# Mutating an antibody Fv against methylmalonyl-CoA mutase

The target is a bacterial methylmalonyl-CoA mutase, possibly a single domain of it: MPKRQQRIIMAKMGLDSHDNGLRIVSKWLADSGYEVIYAGVYNSAERILQMTIEEGADAIGLSFLGGEHLHYTGKLLEMLRTHDLGHVKFFAGGIIPPADVVALKDMGVDAVFTPGAQRREILSVIGKCLGVSEDSVHEK

The starting antibody Fv is: VH: QVQLVQSGAEVKKPGSSVKVSCKAFGGTFSVREISWVRQAPGQGLEWMGRILPILGITNYAQKFQGRVTLIADKSTNTAYMELSSLRSEDTAVYYCAGDGNLRGPYFFAIWGQGTMVTVSS VL: DIQMTQSPSSLSASVGDRVTITCRASQGINNNLAWYQQKPEKAPKSLIYAASTLQSGVPSRFSGSGSGTDFTLTISSLQPEDFATYYCQQRSRTSITFGGGTKVEIK

The two are predicted to dock like this:
Amino acid sequence: MPKRQQRIIMAKMGLDSHDNGLRIVSKWLADSGYEVIYAGVYNSAERILQMTIEEGADAIGLSFLGGEHLHYTGKLLEMLRTHDLGHVKFFAGGIIPPADVVALKDMGVDAVFTPGAQRREILSVIGKCLGVSEDSVHEK
Amino acid sequence: QVQLVQSGAEVKKPGSSVKVSCKAFGGTFSVREISWVRQAPGQGLEWMGRILPILGITNYAQKFQGRVTLIADKSTNTAYMELSSLRSEDTAVYYCAGDGNLRGPYFFAIWGQGTMVTVSS
Amino acid sequence: DIQMTQSPSSLSASVGDRVTITCRASQGINNNLAWYQQKPEKAPKSLIYAASTLQSGVPSRFSGSGSGTDFTLTISSLQPEDFATYYCQQRSRTSITFGGGTKVEIK
């Protein structure tokens, strides 16, 4: 049976306007066959939750630079859980101290990407989390 | 591996307060939901409330509203449950219990060993 | 608060027996139901979450079923270590409620 196209929201939270990494990874995901819902910058947890519900997203990817990754992740995970959306996959990336990588994983984040993570690595990990083979996500 | 270790048994007089501690070892304390559950002798389990330290939020069972206060001290990885205006029917074993994480189905994956609180004159 | 009605309150059974314990929620809770085992003077221990998912290390003789308001814990062939008290627990949003418990005793 062919696998359905997976839908991923890509966003930065709060007042962080640095979106270069977000744009690059979003393009890699789109080129690989995912439906990327690009939420951009200045998102609240409430807005991302609403988008997740309205779009039926399979995953959320957040990019962090400004150091509020534990707070925004915790808030969004709690909101997802209280809305019966705990099955939605959750990815975090950006500048994240090593101790906070552990904290994010303890929280239940499915994968955390460092700034040095390569395209192949990111796509492989996301594919495994969403149950999509690398062959089926490659197009053209 | 997360473990929860509670403070020792206490004997209290009616009208006083008790503060039970629950120290977490392993994992990241601040991102874990901690609940408190009590069990009177020969009785069932009774949920009292929860705290999620990273967000600073608490929720209390209606029965305990106004008498219970849940506190988290991130510097010592310790949660506290304070119950005021104690009565003889508050005699129970008090457990702290931890969620597995902020995802997935709700259940208490991790339990403290329990703290007996006896309220007698 | 959502009330959980657990039955029976106690039962007597022999090793090898099939045991069934039920919980009913006062309103729909989807599959947000867990089962715990508690032995005397011990903290409860997680058996099943999400109504039917066995916790790691729990023997396959334990099973859970149901959704909405009616839930069942089944022990297919009772073993000596299964004599304990069993509790169901629901969580809808931030409200958590336990059933009254079912004590499983040796016949």

Residues are numbered sequentially along each chain, not by an antibody scheme. Every structure and every effect on binding described here is computed, not measured.

Where does the antibody sit? Its heavy chain covers two helical stretches of the target, around Leu70 to His83 and Val102 to Met107, and reaches the loops that follow them. The light chain meets target Asp84. The site mixes nonpolar side chains with charged ones such as Glu78, Arg81 and Asp110.

## Heavy R103K

Heavy Arg103, in CDR-H3, lies against target Leu77 and Gly108, hydrogen-bonds to the backbone of Gly86, Val88 and Gly108, and forms a salt bridge with Asp110. What happens when it becomes lysine?

The design ranks better and becomes the working design. Lysine gives up the hydrogen bond to target Gly108 but keeps the other contacts, adding packing against Lys89, Phe90 and Asp110 and a backbone hydrogen bond with Met107. Its slimmer tip probably fits more easily while supplying the same charge.

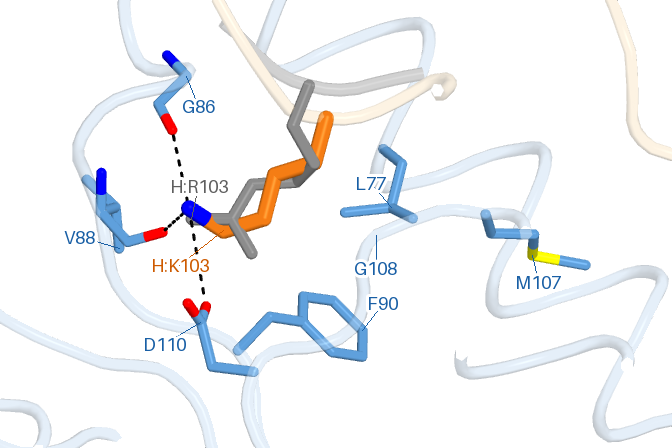
Heavy R103K, with the old side chain gray, the new one orange, and target Leu77, Gly86, Val88, Phe90, Met107, Gly108 and Asp110 blue. Each close-up shows one of several predicted models, with close polar atoms joined by dashes; a bond that most other predictions lack is treated as absent in the text.

## Heavy G27K and P105Q

Heavy Gly27 in CDR-H1 only grazes target Asp106, as heavy Pro105 in CDR-H3 does target Arg81. How do lysine and glutamine fare in their places?

The predicted effect is strongly negative, and no reliable binding arrangement emerges. Such slight contacts do not explain the loss. Glycine and proline often set loop shape, so either mutation might distort its loop.

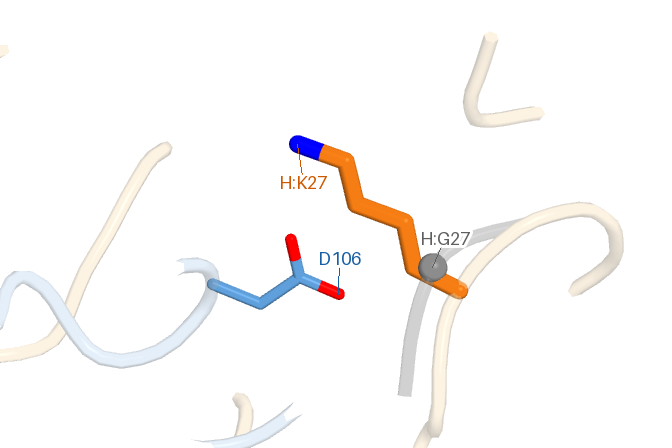
Heavy G27K beside target Asp106.

## Heavy Y106G

Heavy Tyr106, in CDR-H3, rests against target Arg81. What comes of removing its side chain?

This design underperforms in silico and is set aside. Glycine hardly reaches target Arg81, heavy Asn101 loses its backbone hydrogen bond to that residue, and heavy Lys103 leaves target Lys89 and Phe90. In this version of the loop, the ring seems to help position its neighbours.

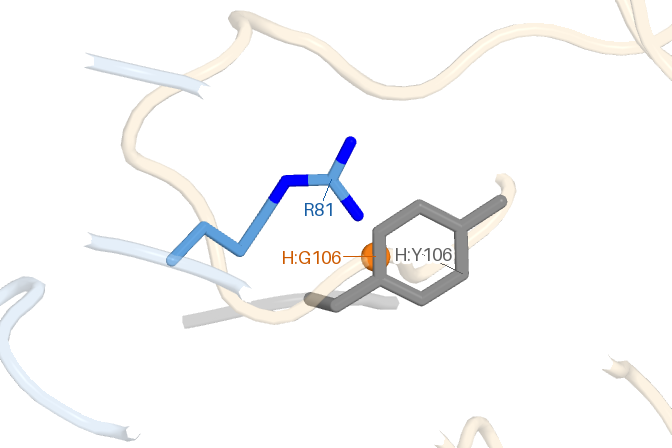
Heavy Y106G beside target Arg81.

## Heavy D99A

Heavy Asp99, in CDR-H3, forms a salt bridge with target Arg81. How does an uncharged alanine compare?

It ranks about the same, and the working design keeps aspartate. Alanine makes no lasting target contact, so the bridge appears to add little overall, perhaps because pairing the charges barely repays the cost of taking them from water.

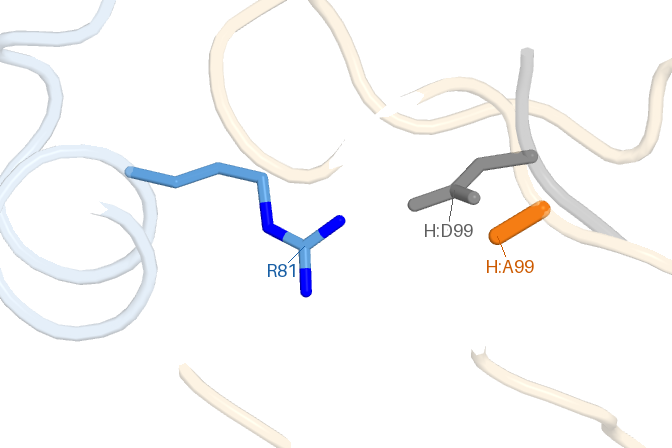
Heavy D99A near target Arg81.

## Heavy D99N and Y106R

Heavy Asp99 pairs with the charge of target Arg81, and heavy Tyr106 packs against the same residue. What if they become asparagine and arginine?

The result is a far poorer predicted binder, with no dependable model of the complex. Removing a negative charge and adding a positive one beside target Arg81 plausibly creates repulsion, though neither mutation is isolated.

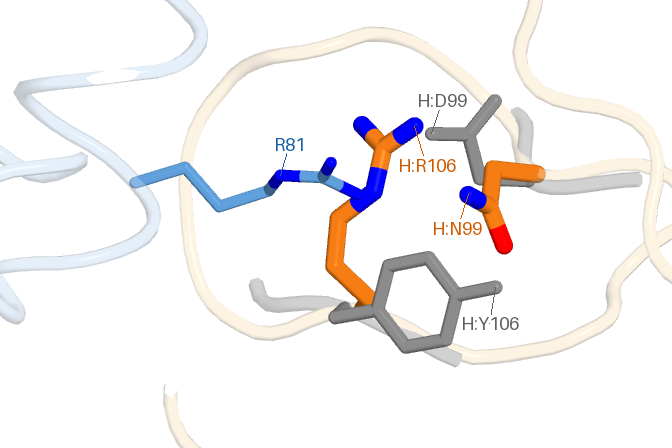
Heavy D99N and Y106R with target Arg81.

## Heavy R50Y

Heavy Arg50, in CDR-H2, makes a salt bridge with target Glu78. What does tyrosine do here?

The design ranks far worse and cannot be placed on the target with confidence. Tyrosine offers the glutamate no opposite charge, so this bridge may matter more than that of heavy Asp99. The rigid ring may also fit badly.

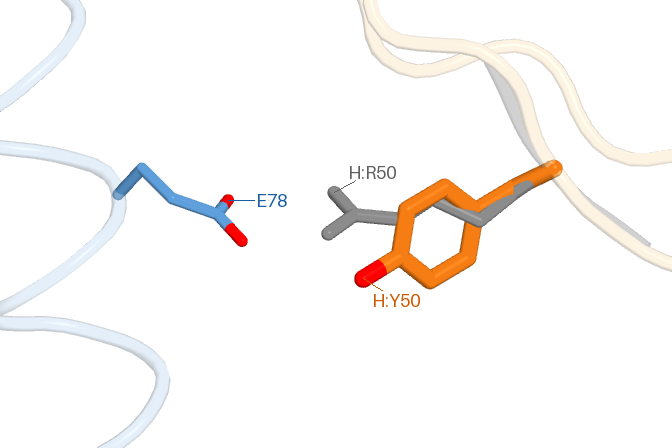
Heavy R50Y, overlaid on the earlier design's pose, with target Glu78.

## Heavy K103S and light N30Y

Heavy Lys103 bridges to target Asp110, hydrogen-bonds to the backbone of Gly86, Val88 and Met107, and packs among their neighbours. Light Asn30, in CDR-L1, hydrogen-bonds to target Asp84. What is the effect of serine and tyrosine, respectively?

The design underperforms badly in silico, and its position on the target is uncertain. Serine is uncharged and probably too short to replace lysine, but the bulky light-chain tyrosine could also be responsible.

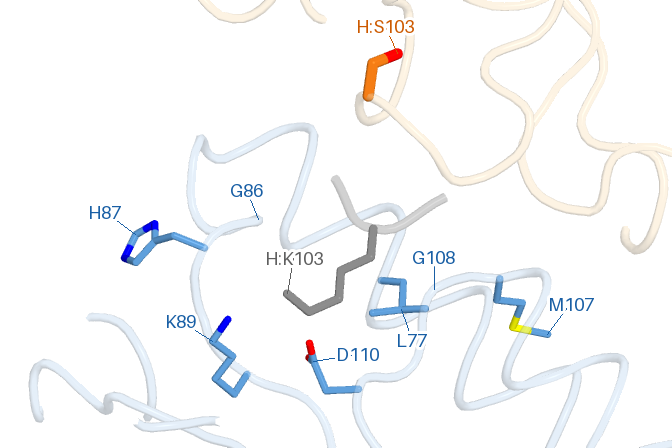
Heavy K103S, overlaid on the earlier design's pose, with target residues including Leu77, Gly86, Lys89 and Asp110.

## Heavy L52I and I54L

In CDR-H2, heavy Leu52 lies against target Glu78, and heavy Ile54 against target Leu70. Does exchanging the two isomers make a difference?

The predicted effect is positive, and both mutations join R103K in the working design. Each new residue keeps the same partner, while heavy Lys103 loses touch with target Phe90, so the contacts do not explain the gain. Different branching may improve the fit at either position.

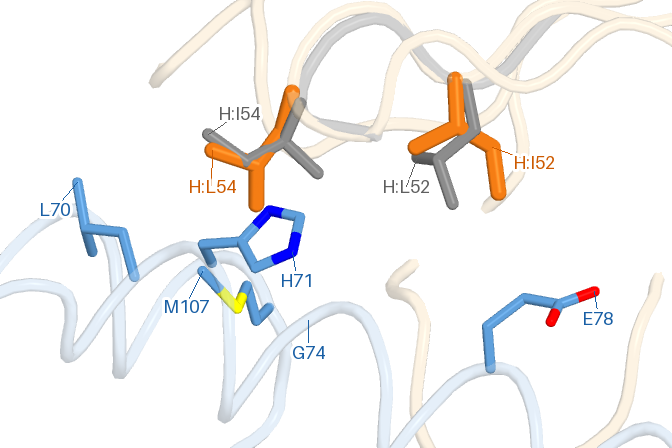
Heavy L52I and I54L with target Leu70, His71, Gly74, Glu78 and Met107.

## Heavy G100H

Heavy Gly100, in CDR-H3, only brushes target Asp106. What follows from putting histidine there?

The ranking is essentially unchanged, and the working design stays as it is. Histidine makes the same marginal contact, which suggests that there is room for the ring but little for it to engage.

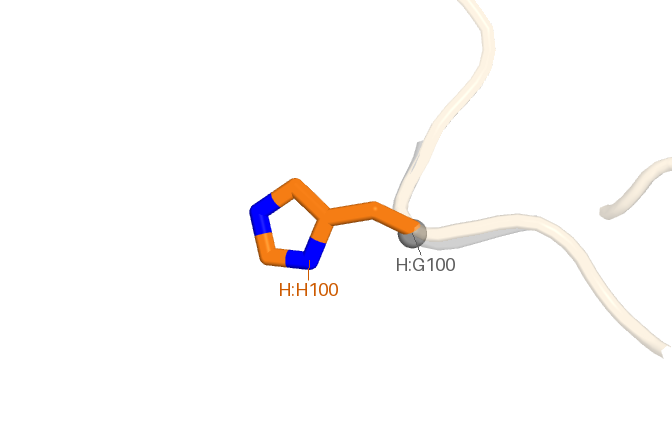
Heavy G100H, with no target residue near enough to be drawn.

## Heavy R32L

Heavy Arg32, in CDR-H1, has no consistent contact with the target. How does the design respond to leucine?

It becomes a much poorer predicted binder, lacking a trustworthy pose. Direct contacts offer no explanation. The arginine may support the antibody's loops or contribute a favourable charge near target Asp106.

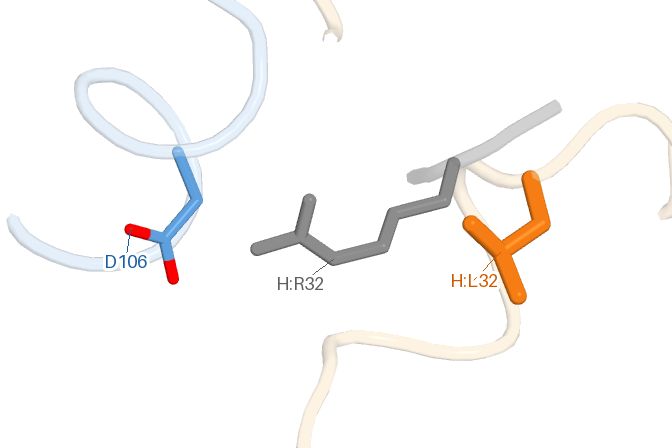
Heavy R32L near target Asp106.

## Heavy N101R and Y106G

Heavy Asn101, in CDR-H3, touches target Met107 and Gly108 and makes a backbone hydrogen bond to target Arg81, on which heavy Tyr106 also rests. What happens with arginine at 101 and glycine at 106?

The predicted effect is neutral, and the pair is not carried forward. Heavy Arg101 keeps only the Met107 contact, heavy Gly106 scarcely meets Arg81, and heavy Leu102 loses its backbone bond to Arg81. Heavy Arg32 gains a salt bridge with target Asp106 and heavy Lys103 regains target Phe90, although heavy Arg50 comes near the like charge of target Arg81.

These gains may offset the missing ring. However, Y106G alone was made before the CDR-H2 mutations, so the difference cannot be assigned firmly to N101R.

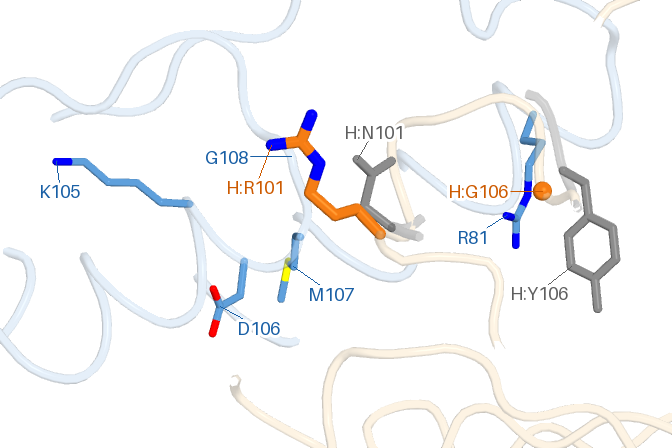
Heavy N101R and Y106G with target Arg81, Lys105, Asp106, Met107 and Gly108.

## Heavy L55V and L102Y

Heavy Leu55, in CDR-H2, covers target Gly74 and Lys75. Heavy Leu102, in CDR-H3, packs against target Met107, and its backbone hydrogen-bonds to Met107 and Arg81. How do a smaller valine and a larger tyrosine perform?

They rank far worse, leaving no convincing model of the complex. Valine may fall short of the helix, tyrosine may crowd the space beside target Met107, or both.

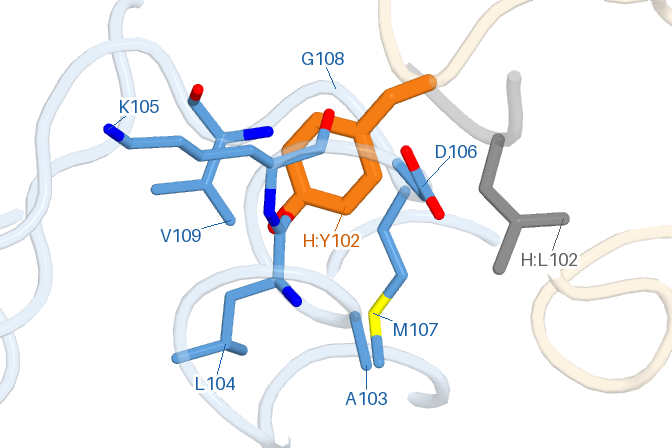
Heavy L102Y, overlaid on the earlier design's pose, with target Ala103 through Val109.

## Heavy N101R

Heavy Asn101 contacts target Met107 and Gly108, with its backbone bonded to Arg81. What does arginine do when heavy Tyr106 stays?

The design performs on a par with the working design in silico and is not adopted. Arginine preserves those contacts. Heavy Lys103 regains target Phe90, but heavy Val31 loses target Asp106 and heavy Arg50 approaches target Arg81. Side-chain identity seems to matter little for these two residues at 101.

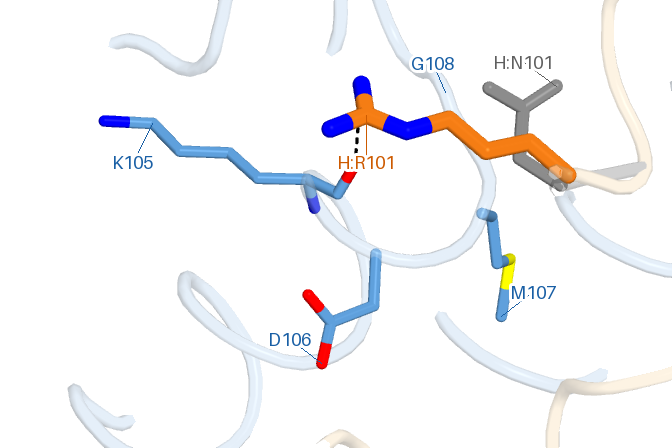
Heavy N101R with target Lys105, Asp106, Met107 and Gly108.

## Heavy L102A

Heavy Leu102 meets target Met107 through side chain and backbone, and target Arg81 through backbone. What does trimming it to alanine do?

The predicted effect is large and negative, with no reliable pose. Alanine could in principle make the same backbone bonds, so leucine's nonpolar bulk probably holds this part of the loop in place.

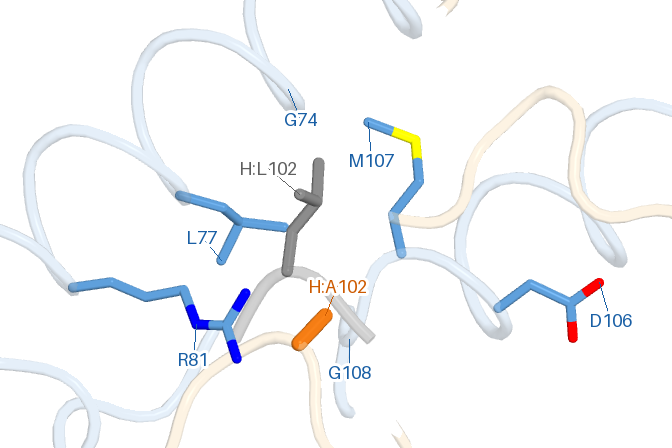
Heavy L102A with target Gly74, Leu77, Arg81, Asp106, Met107 and Gly108.

## Heavy I57L and G100H

Heavy Ile57, in CDR-H2, is barely in reach of target Glu78, and heavy Gly100 skims target Asp106. How do leucine and histidine fare together?

This design outperforms the working design in silico and replaces it. Heavy Leu57 now packs against target Glu78, while heavy His100 has no stable target contact. Since G100H alone is neutral, I57L is the likelier cause, perhaps by covering the glutamate's nonpolar stem, though a joint effect remains possible.

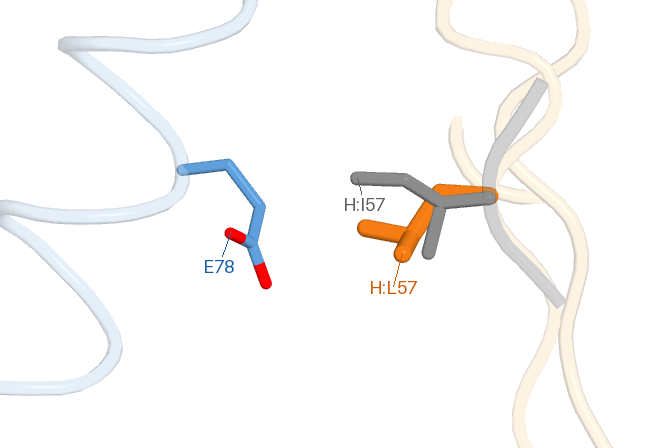
Heavy I57L beside target Glu78.

## The resulting design

Which design ranks best overall? It carries heavy L52I, I54L, I57L, G100H and R103K, and is a far better predicted binder than the start, with moderate confidence in its modelled interface.

Its sequence is: VH: QVQLVQSGAEVKKPGSSVKVSCKAFGGTFSVREISWVRQAPGQGLEWMGRIIPLLGLTNYAQKFQGRVTLIADKSTNTAYMELSSLRSEDTAVYYCAGDHNLKGPYFFAIWGQGTMVTVSS VL: DIQMTQSPSSLSASVGDRVTITCRASQGINNNLAWYQQKPEKAPKSLIYAASTLQSGVPSRFSGSGSGTDFTLTISSLQPEDFATYYCQQRSRTSITFGGGTKVEIK

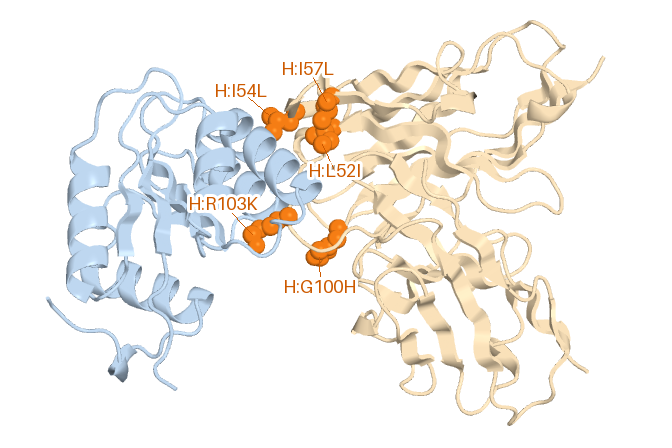
The whole final complex, with the target pale blue, the binder pale orange and side chains that differ from the start as orange spheres.

## What does this target want from a binder?

In CDR-H3, the predictions favour leucine at heavy 102, against target Leu77 and Met107, and lysine at heavy 103, reaching target Asp110 and the backbone of Gly86 and Val88. Target Arg81 is held by backbone hydrogen bonds from this loop and by heavy Tyr106, whose ring is the safer choice. Heavy 99, 100 and 101 each tolerate the single substitution tried.

In CDR-H2, they favour arginine at heavy 50 opposite target Glu78, with branched nonpolar residues along the same helix: heavy Ile52 and Leu57 on target Glu78, heavy Leu54 on target Leu70 and His71, and heavy Leu55 on target Gly74 and Lys75. Every predicted gain includes a mutation that keeps the chemistry and adjusts the shape.

The predictions argue against shrinking heavy Leu102 or putting the tested uncharged residues at heavy Arg50 or Arg32. Less directly, because the evidence comes from paired mutations, they discourage making heavy 99 and 106 more positive beside target Arg81, enlarging heavy 102, shortening heavy 55 or 103, enlarging light 30, and replacing heavy Gly27 and Pro105.